# Shaping an antibody interface on HigA

The target is killer suppression protein HigA, a bacterial protein. The site spans a helical face that mixes hydrophobic and charged side chains, the neighboring strands, and loops bearing acidic residues. The binder is an antibody Fv. Nothing here was measured: structures and outcomes alike come from computational prediction.

Target sequence: MDVNFKSKKLKKVCESMKELQKNFGRQCARKIARRLEVLVSADNLEHVPHTPPERCHQLTQDKDELFAVDVEKQWRIIFIPDHNPIPRKKDGGIDKEKITSIVITDICEDYHR

Starting antibody: VH: QVQLVQSGAEVKKPGSSVKVSCKASGYTFTNYRIHWVRQAPGQGLEWMGWININNGREQYNEKFKGRVTITADKSTSTAYMELSSLRSEDTAVYYCARRLNGFQYWGQGTTVTVSS VL: DIQMTQSPSSLSASVGDRVTITCKASQNYYFSVAWYQQKPGKAPKSLISSGNRLASGVPSRFSGSGSGTDFTLTISSLQPEDFATYFCQQRFFTPYTFGQGTKVEIK

Predicted starting complex, target first:
Amino acid sequence: MDVNFKSKKLKKVCESMKELQKNFGRQCARKIARRLEVLVSADNLEHVPHTPPERCHQLTQDKDELFAVDVEKQWRIIFIPDHNPIPRKKDGGIDKEKITSIVITDICEDYHR
Amino acid sequence: QVQLVQSGAEVKKPGSSVKVSCKASGYTFTNYRIHWVRQAPGQGLEWMGWININNGREQYNEKFKGRVTITADKSTSTAYMELSSLRSEDTAVYYCARRLNGFQYWGQGTTVTVSS
Amino acid sequence: DIQMTQSPSSLSASVGDRVTITCKASQNYYFSVAWYQQKPGKAPKSLISSGNRLASGVPSRFSGSGSGTDFTLTISSLQPEDFATYFCQQRFFTPYTFGQGTKVEIK
């Protein structure tokens, strides 16, 4: 998929392994890089694995535009479809096969899980 | 079948502008970004920018900032790249491409020659 | 910006030879690269879209490898139709950047 970043700061953090390691530690940084590779390599959002280790999922019910892939335990990459309008199925759910562009909004730890 | 068909070759004077068209067919035009890449004679490939047809967002290579404008017409499934203030070093073949996972679909190329 | 530097700039090889082309990133680039083939007067053709993922219709004699700063395209047994220029590309961070190209000629 086409992958972009919400901010220049986030892009700079992700541009090198040194910056990833500085912000997330060596082990987490390596996993972040693997997940970003999966997102870039997927033809559309449906091709991003719903199974471990990625566990691609919507963060709330199907009406929410936020998606996540797991990095490790409580760390996640958060992204949104870069489409307007967002492609939807007849039932109102997001049509992941038609999502070919995303924006990464955050890489964060979720302490509530 | 996915096709990208570009406008014909152009000869331009220094200081003028060129606008190249790229007509898409065989897929839903609004679902994919259109990228522009150029190749000077005997040189490598240089990415110029993209447009997200769906929402109109654009990104340009900073090298071309202020000189390149990428647009699209949804009604004709056509993308455009306009390069202004042309110089002799802008002599190149200009390609449109659709990126999926890498650039899998390319236009045939448009030769732009900038000469006095 | 991440610059990609290819080597060699050109090579000559015989049909059946194993050919290796290298691509170096100017900084640590921990993602896979894409590889393209271009024949004279034609648009580039995707060979490898990510890592070792072959594009549709590309023969299995083509393979990609590498990580960090060093990436390699290998043609295990060169064929007459493999005369072309080959380009690597870093495909994650804008501006997307290509290697300068490697011309493969058959002796």

Numbering runs sequentially along each chain, and residues without a heavy-chain or light-chain label belong to HigA. Each variant is made from, and compared with, the best design so far, called the parent.

## The Thr100 edge and the Asp43 loop

The first variant is heavy-chain Y32L + light-chain R53Q + light-chain F93H. The tyrosine rests on Thr100, the arginine bonds to Asp43 and the Ser41 backbone, and the phenylalanine lies against Phe5, Lys11, Cys14 and Glu15. Predicted affinity is far lower. No reliable binding pose emerges, so the loss cannot be traced to a particular contact.

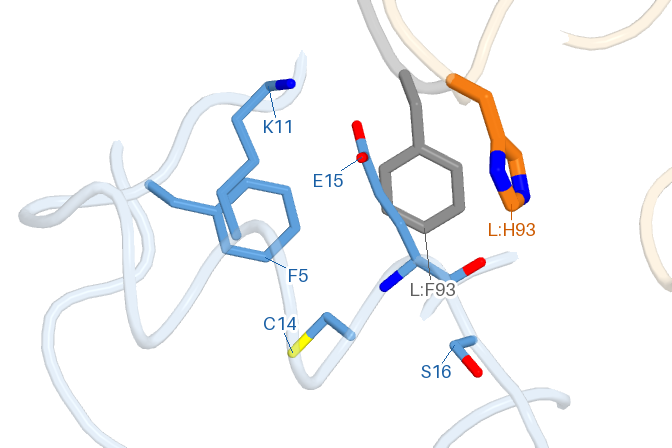
Light-chain F93H, with the old side chain gray, the new one orange, and target Phe5, Lys11, Cys14 and Glu15 blue. Throughout, dashed lines are the polar contacts of just the one model drawn; the discussion ignores those that don't recur across predictions.

Heavy-chain N31T + L100N changes an asparagine whose backbone hydrogen-bonds to Thr100 and a leucine lying against Asp43. The pair is predicted to stabilize the complex and becomes the parent. Threonine preserves the backbone bond, while the new asparagine hydrogen-bonds to Asp43. An amide plausibly suits that carboxylate better than a hydrocarbon does, though neither edit is tested alone.

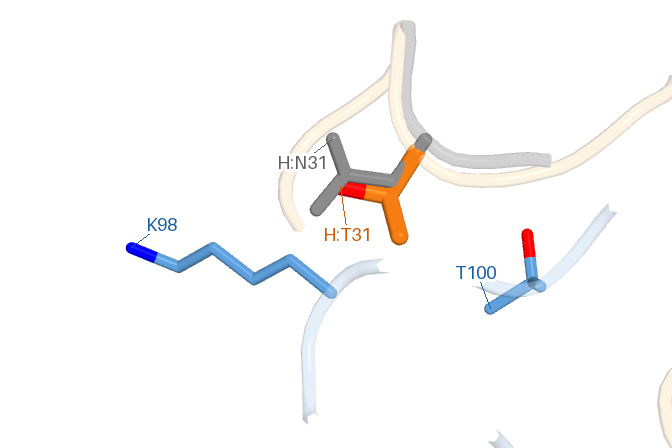
Heavy-chain N31T beside target Lys98 and Thr100.

## The aspartates and the Phe5 patch

Heavy-chain R57F + light-chain F93T replaces an arginine salt-bridged to Asp82 and the ring covering the Phe5 patch. This variant underperforms in silico. The new phenylalanine finds no lasting partner, and threonine reaches only Glu15. Lost charge pairing and reduced hydrophobic burial could both contribute.

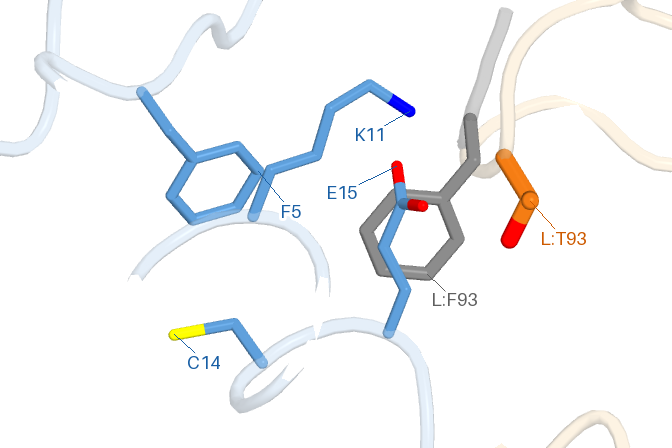
Light-chain F93T with target Phe5, Lys11, Cys14 and Glu15.

In heavy-chain Y32F + light-chain S50A + light-chain R53H, the outgoing tyrosine contacts Thr100, the serine grazes Glu37 and Ser41, and the arginine holds Ser41 and Asp43. A much weaker binder is expected. Phenylalanine still meets Thr100 and alanine settles against Ser41, but histidine makes no steady contact, and light-chain Arg91 loses its Ser41 bond. Disruption of this polar network is the likeliest cause.

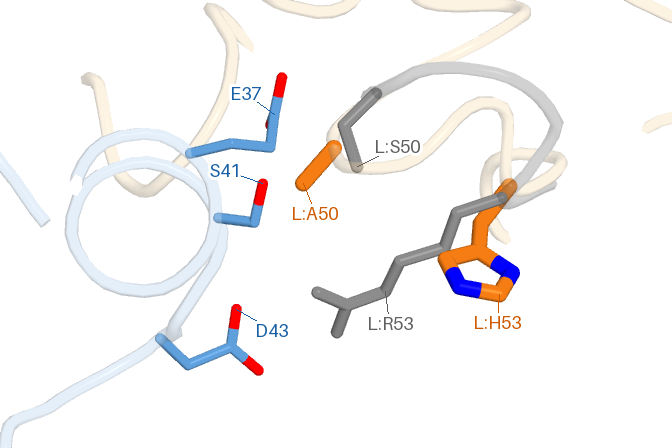
Light-chain S50A + R53H near target Glu37, Ser41 and Asp43.

Next comes heavy-chain R33K + heavy-chain N101K + light-chain F93N. The arginine links Asp2, Asn4, Asp82 and Ser101, the asparagine bonds to the Ser41 backbone, and the phenylalanine covers the Phe5 patch. Predicted affinity is lower. The lysines pair with Asp2 and Asp43 respectively, while the new asparagine touches only Glu15. Lysine keeps arginine's charge but probably cannot reproduce its branched hydrogen bonding, and the patch loses a ring as well.

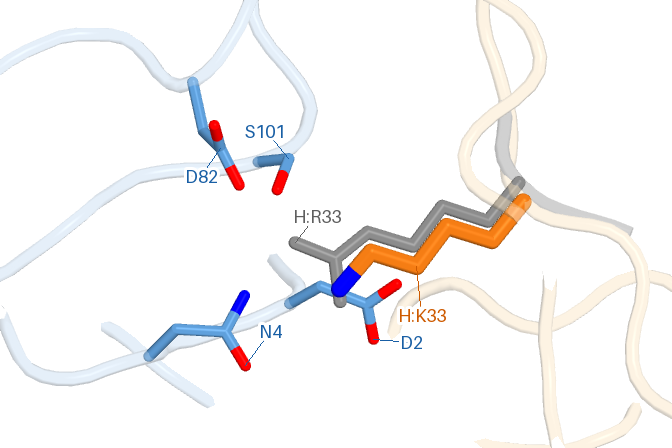
Heavy-chain R33K among target Asp2, Asn4, Asp82 and Ser101.

Light-chain S50G + F93Y alters the serine skimming Glu37 and Ser41, along with the ring on the Phe5 patch. The combination is predicted to destabilize the complex severely. The antibody cannot be placed with confidence, so contacts offer no explanation for why such small chemical changes cost so much.

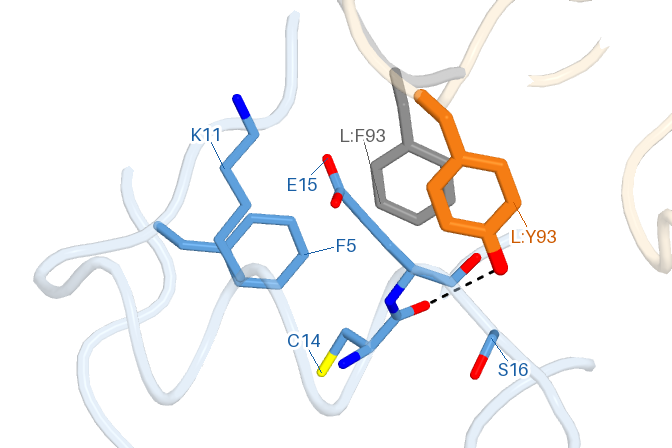
Light-chain F93Y with target Phe5, Lys11, Cys14 and Glu15.

## Lys11 and the flanks of the site

Heavy-chain Q59R + light-chain T94V swaps a glutamine that brushes Asn4 and a threonine that hydrogen-bonds to Lys11. In silico, it underperforms by a wide margin. Valine hardly reaches Lys11, and the new arginine brings a positive charge close to it. The lysine appears to trade a hydroxyl partner for a repulsive neighbor.

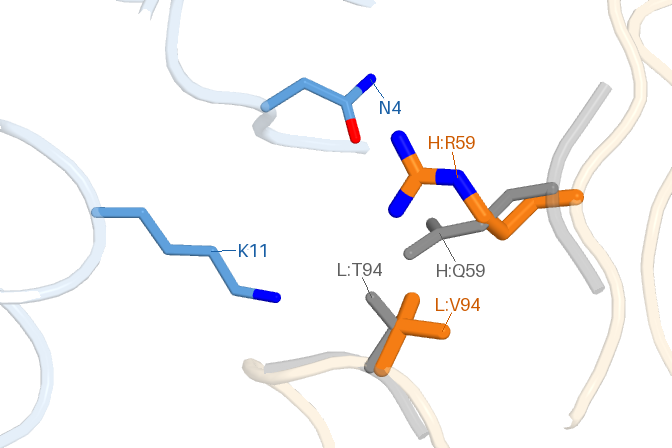
Light-chain T94V and heavy-chain Q59R near target Asn4 and Lys11.

Heavy-chain N52I + light-chain N28Y + light-chain R53E changes, in order, a partner of the Asp82 backbone, a residue glancing off Met17, and the arginine at Ser41 and Asp43. Predicted affinity drops sharply. Isoleucine rests on Asp82 and tyrosine on Met17, but glutamate holds nothing, and hydrogen bonds to Asp82 and Ser41 disappear. Added packing seemingly cannot repay the lost polar contacts.

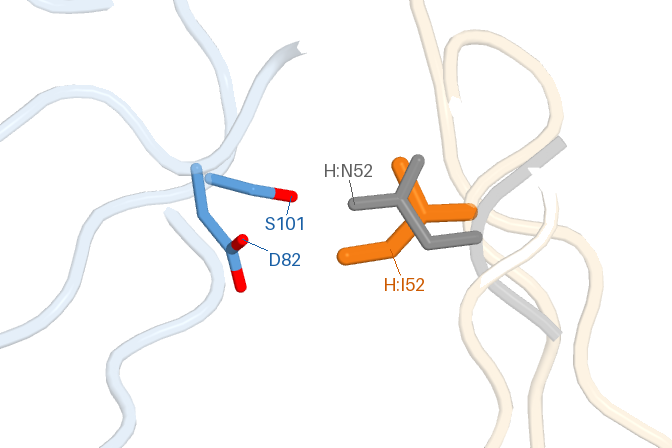
Heavy-chain N52I beside target Asp82 and Ser101.

Light-chain Y30N + F31D + T94S replaces a tyrosine on Met17, a phenylalanine on Ala33, Leu36 and Glu37, and the threonine at Lys11. This is expected to be a far weaker binder. Without a dependable pose the reason is tentative, but aspartate seems a poor match for a hydrophobic surface beside Glu37.

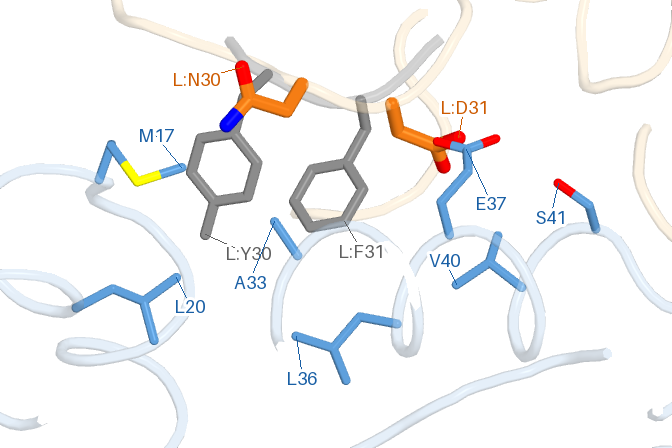
Light-chain F31D + Y30N, overlaid on the parent's pose, with target Met17, Ala33, Leu36 and Glu37.

## Asp2 and Asp82

Heavy-chain Y32N + heavy-chain R99E + light-chain F93Y alters the ring on Thr100, an arginine salt-bridged to Asp2, and the ring on the Phe5 patch. The edits are predicted to destabilize the complex greatly. Asparagine scarcely meets Thr100, glutamate sits against Asp2, and tyrosine engages only Glu15. Heavy-chain Arg33 also lets go of Asn4, Asp82 and Ser101. Repulsion at Asp2 probably compounds the lost packing.

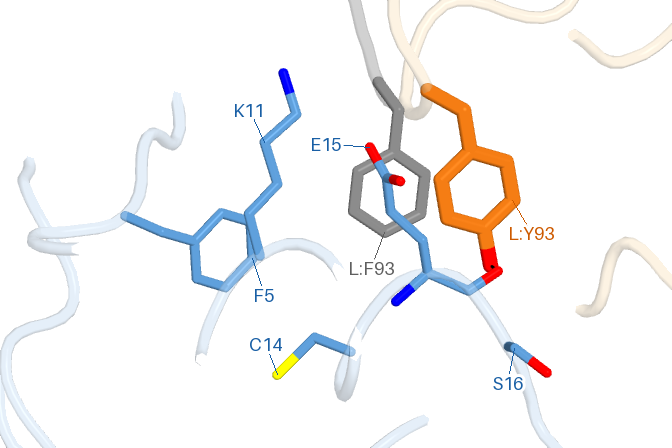
Light-chain F93Y alongside target Phe5, Lys11, Cys14, Glu15 and Ser16.

Heavy-chain N55L + R57E exchanges an asparagine that bonds to Asp82 and touches Asn84, plus the arginine paired with Asp82. Predicted affinity is lower. Leucine leans on Asp82 without bonding, glutamate only skims Asn4, and heavy-chain Arg99 loses its Asp2 salt bridge. Asp82 apparently prefers hydrogen-bond donors and positive charge around it.

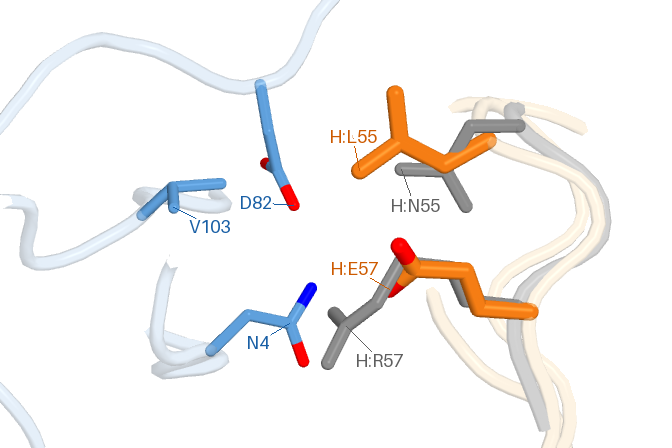
Heavy-chain N55L + R57E, with the parent overlaid on the new pose, near target Asn4, Asp82 and Val103.

## The helical face and the His83 loop

Light-chain Y30H + F31L revisits the tyrosine on Met17 and the phenylalanine on Ala33, Leu36 and Glu37. It outperforms the parent in silico, and both edits carry forward. Histidine touches Met17 and Ala33, while leucine retains Leu36 and Glu37. Nearby, light-chain Gln27 gains a bond to the Glu15 backbone and light-chain Asn28 settles on Met17. Smaller side chains may let this loop sit closer while preserving hydrophobic contact.

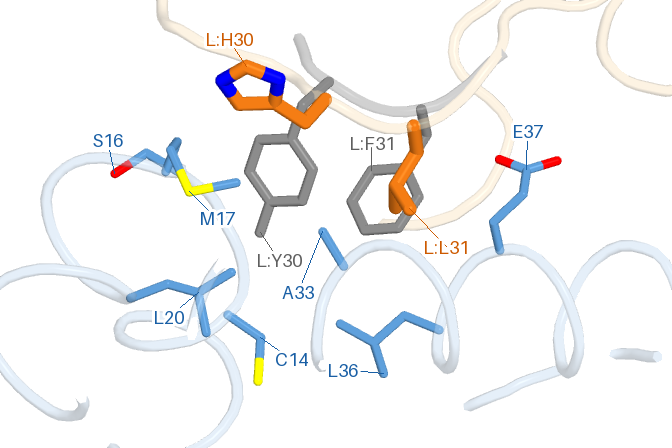
Light-chain Y30H + F31L with target Met17, Ala33, Leu36 and Glu37.

Heavy-chain R99E + light-chain Q27M replaces the arginine paired with Asp2 and the glutamine bonded to Glu15. The expected result is a much weaker binder. Methionine rests on Ser16, and glutamate again confronts Asp2. Heavy-chain His35 loses its Asp2 bond, and light-chain Arg91 its bonds to Glu37 and Ser41. Charge repulsion is a likely cause, although this reversal is never tested alone.

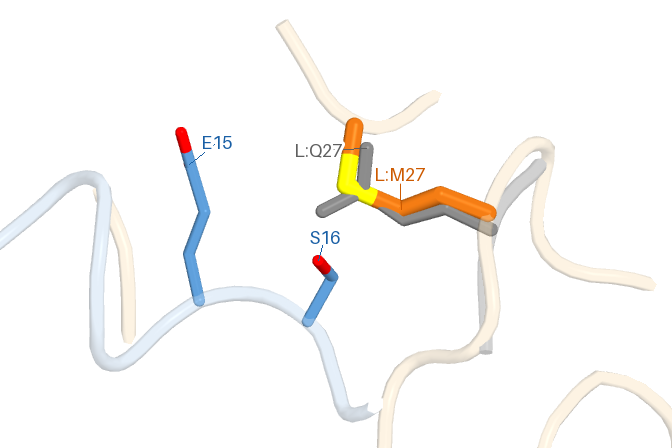
Light-chain Q27M beside target Glu15 and Ser16.

In heavy-chain N52L + light-chain S32P + light-chain F92L, the original asparagine bonds to the Asp82 backbone, the serine bonds to Glu37, and the phenylalanine nestles among Val3, Phe5, Leu36 and Val40. Predicted affinity is far lower. The heavy-chain leucine meets Asp82 and His83, proline meets Glu37 and Val40, and the light-chain leucine misses Phe5. Lost hydrogen bonds probably matter, since proline has neither a hydroxyl nor a backbone NH to offer Glu37.

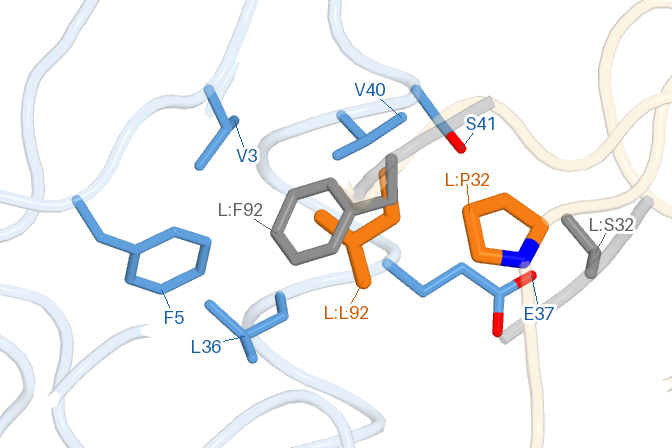
Light-chain F92L + S32P among target Val3, Phe5, Leu36, Glu37 and Val40.

Heavy-chain N54S + heavy-chain N100P + light-chain H30Y changes an asparagine at His83 and Asn84, another bonded backbone to backbone with Met1, and the histidine on Met17 and Ala33. Predicted affinity is higher, making this the parent. Serine keeps the His83 contact and the Asn84 backbone bond, and proline rests against Asp43. The restored tyrosine now bonds to the Cys14 backbone and fits among Cys14, Met17, Leu20, Ala33 and Leu36. Having light-chain Leu31 next door may give it room it initially lacked, but no edit can claim the gain alone.

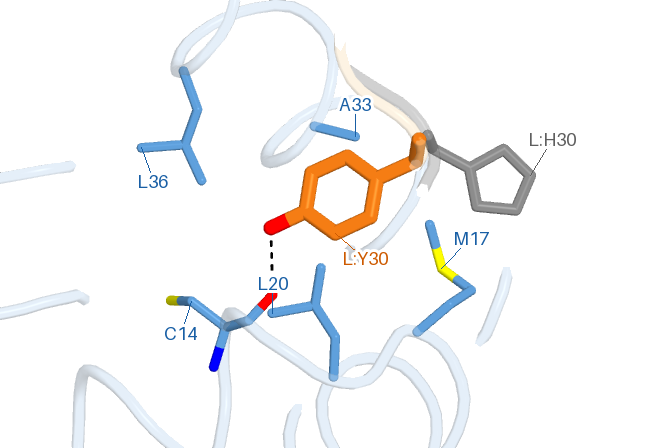
Light-chain H30Y with target Cys14, Met17, Leu20, Ala33 and Leu36.

Heavy-chain S54R + heavy-chain N101H + light-chain S32W replaces the serine at His83 and Asn84, an asparagine grazing Asp43, and the serine bonded to Glu37. The variant underperforms badly in silico. No trustworthy pose results; all the new side chains are larger, so crowding is possible but unconfirmed.

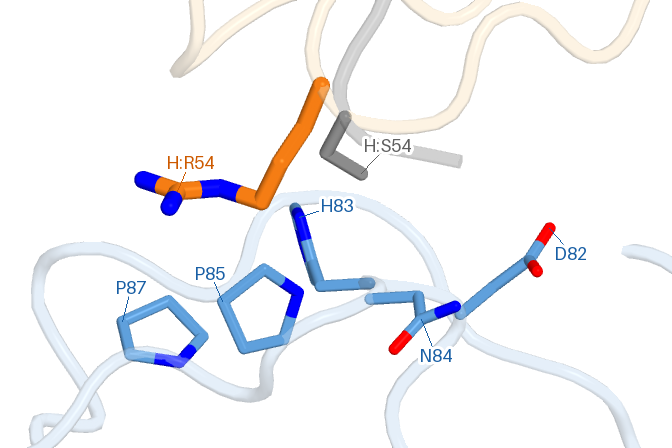
Heavy-chain S54R near target Asp82, His83, Asn84 and Pro85.

Heavy-chain Y32R + light-chain Y30R + light-chain F93M swaps the rings on Thr100, the Met17 pocket and the Phe5 patch. It is predicted to destabilize the complex markedly. The heavy-chain arginine gains a salt bridge to Asp43 and methionine covers the patch, but the light-chain arginine gives up the pocket and approaches Arg34. Lost burial and like-charge repulsion plausibly outweigh the gains.

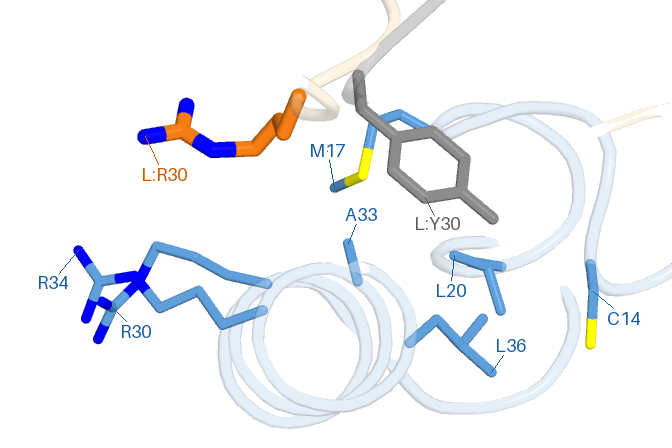
Light-chain Y30R with target Cys14, Met17, Leu20, Arg34 and Leu36.

## The whole interface

The best design carries heavy-chain N31T + N54S + L100P and light-chain F31L, and its predicted affinity is far higher than the starting antibody's.

Final antibody: VH: QVQLVQSGAEVKKPGSSVKVSCKASGYTFTTYRIHWVRQAPGQGLEWMGWINISNGREQYNEKFKGRVTITADKSTSTAYMELSSLRSEDTAVYYCARRPNGFQYWGQGTTVTVSS VL: DIQMTQSPSSLSASVGDRVTITCKASQNYYLSVAWYQQKPGKAPKSLISSGNRLASGVPSRFSGSGSGTDFTLTISSLQPEDFATYFCQQRFFTPYTFGQGTKVEIK

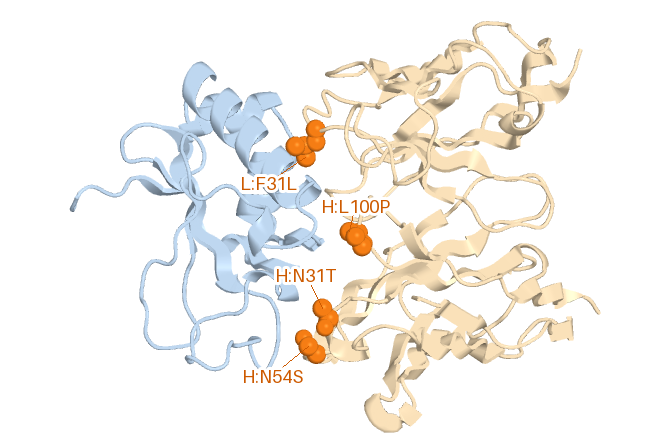
The final complex, with HigA pale blue, the antibody pale orange, and side chains that differ from the start as orange spheres.

The predictions favor positive charge and hydrogen-bond donors facing HigA's acidic residues. Heavy-chain Arg33, Arg57 and Arg99 serve Asp2 and Asp82, supported by heavy-chain Asn52 and Asn55, while light-chain Arg53 and Arg91 pair with Asp43 and Glu37. Small hydroxyl side chains suit light-chain Ser32 at Glu37 and light-chain Thr94 at Lys11.

On the helical face, they favor hydrophobic packing by light-chain Tyr30, Leu31, Phe92 and Phe93. Every variant replacing light-chain Phe93 fares worse, though always alongside other edits. There seems to be more freedom at heavy-chain positions 31, 54 and 100, where compact, uncharged residues fit.

The predictions argue against acids beside the target's aspartates, positive charge near Lys11 or Arg34, and exchanging hydrogen bonds at Asp82 or Glu37 for hydrophobic bulk.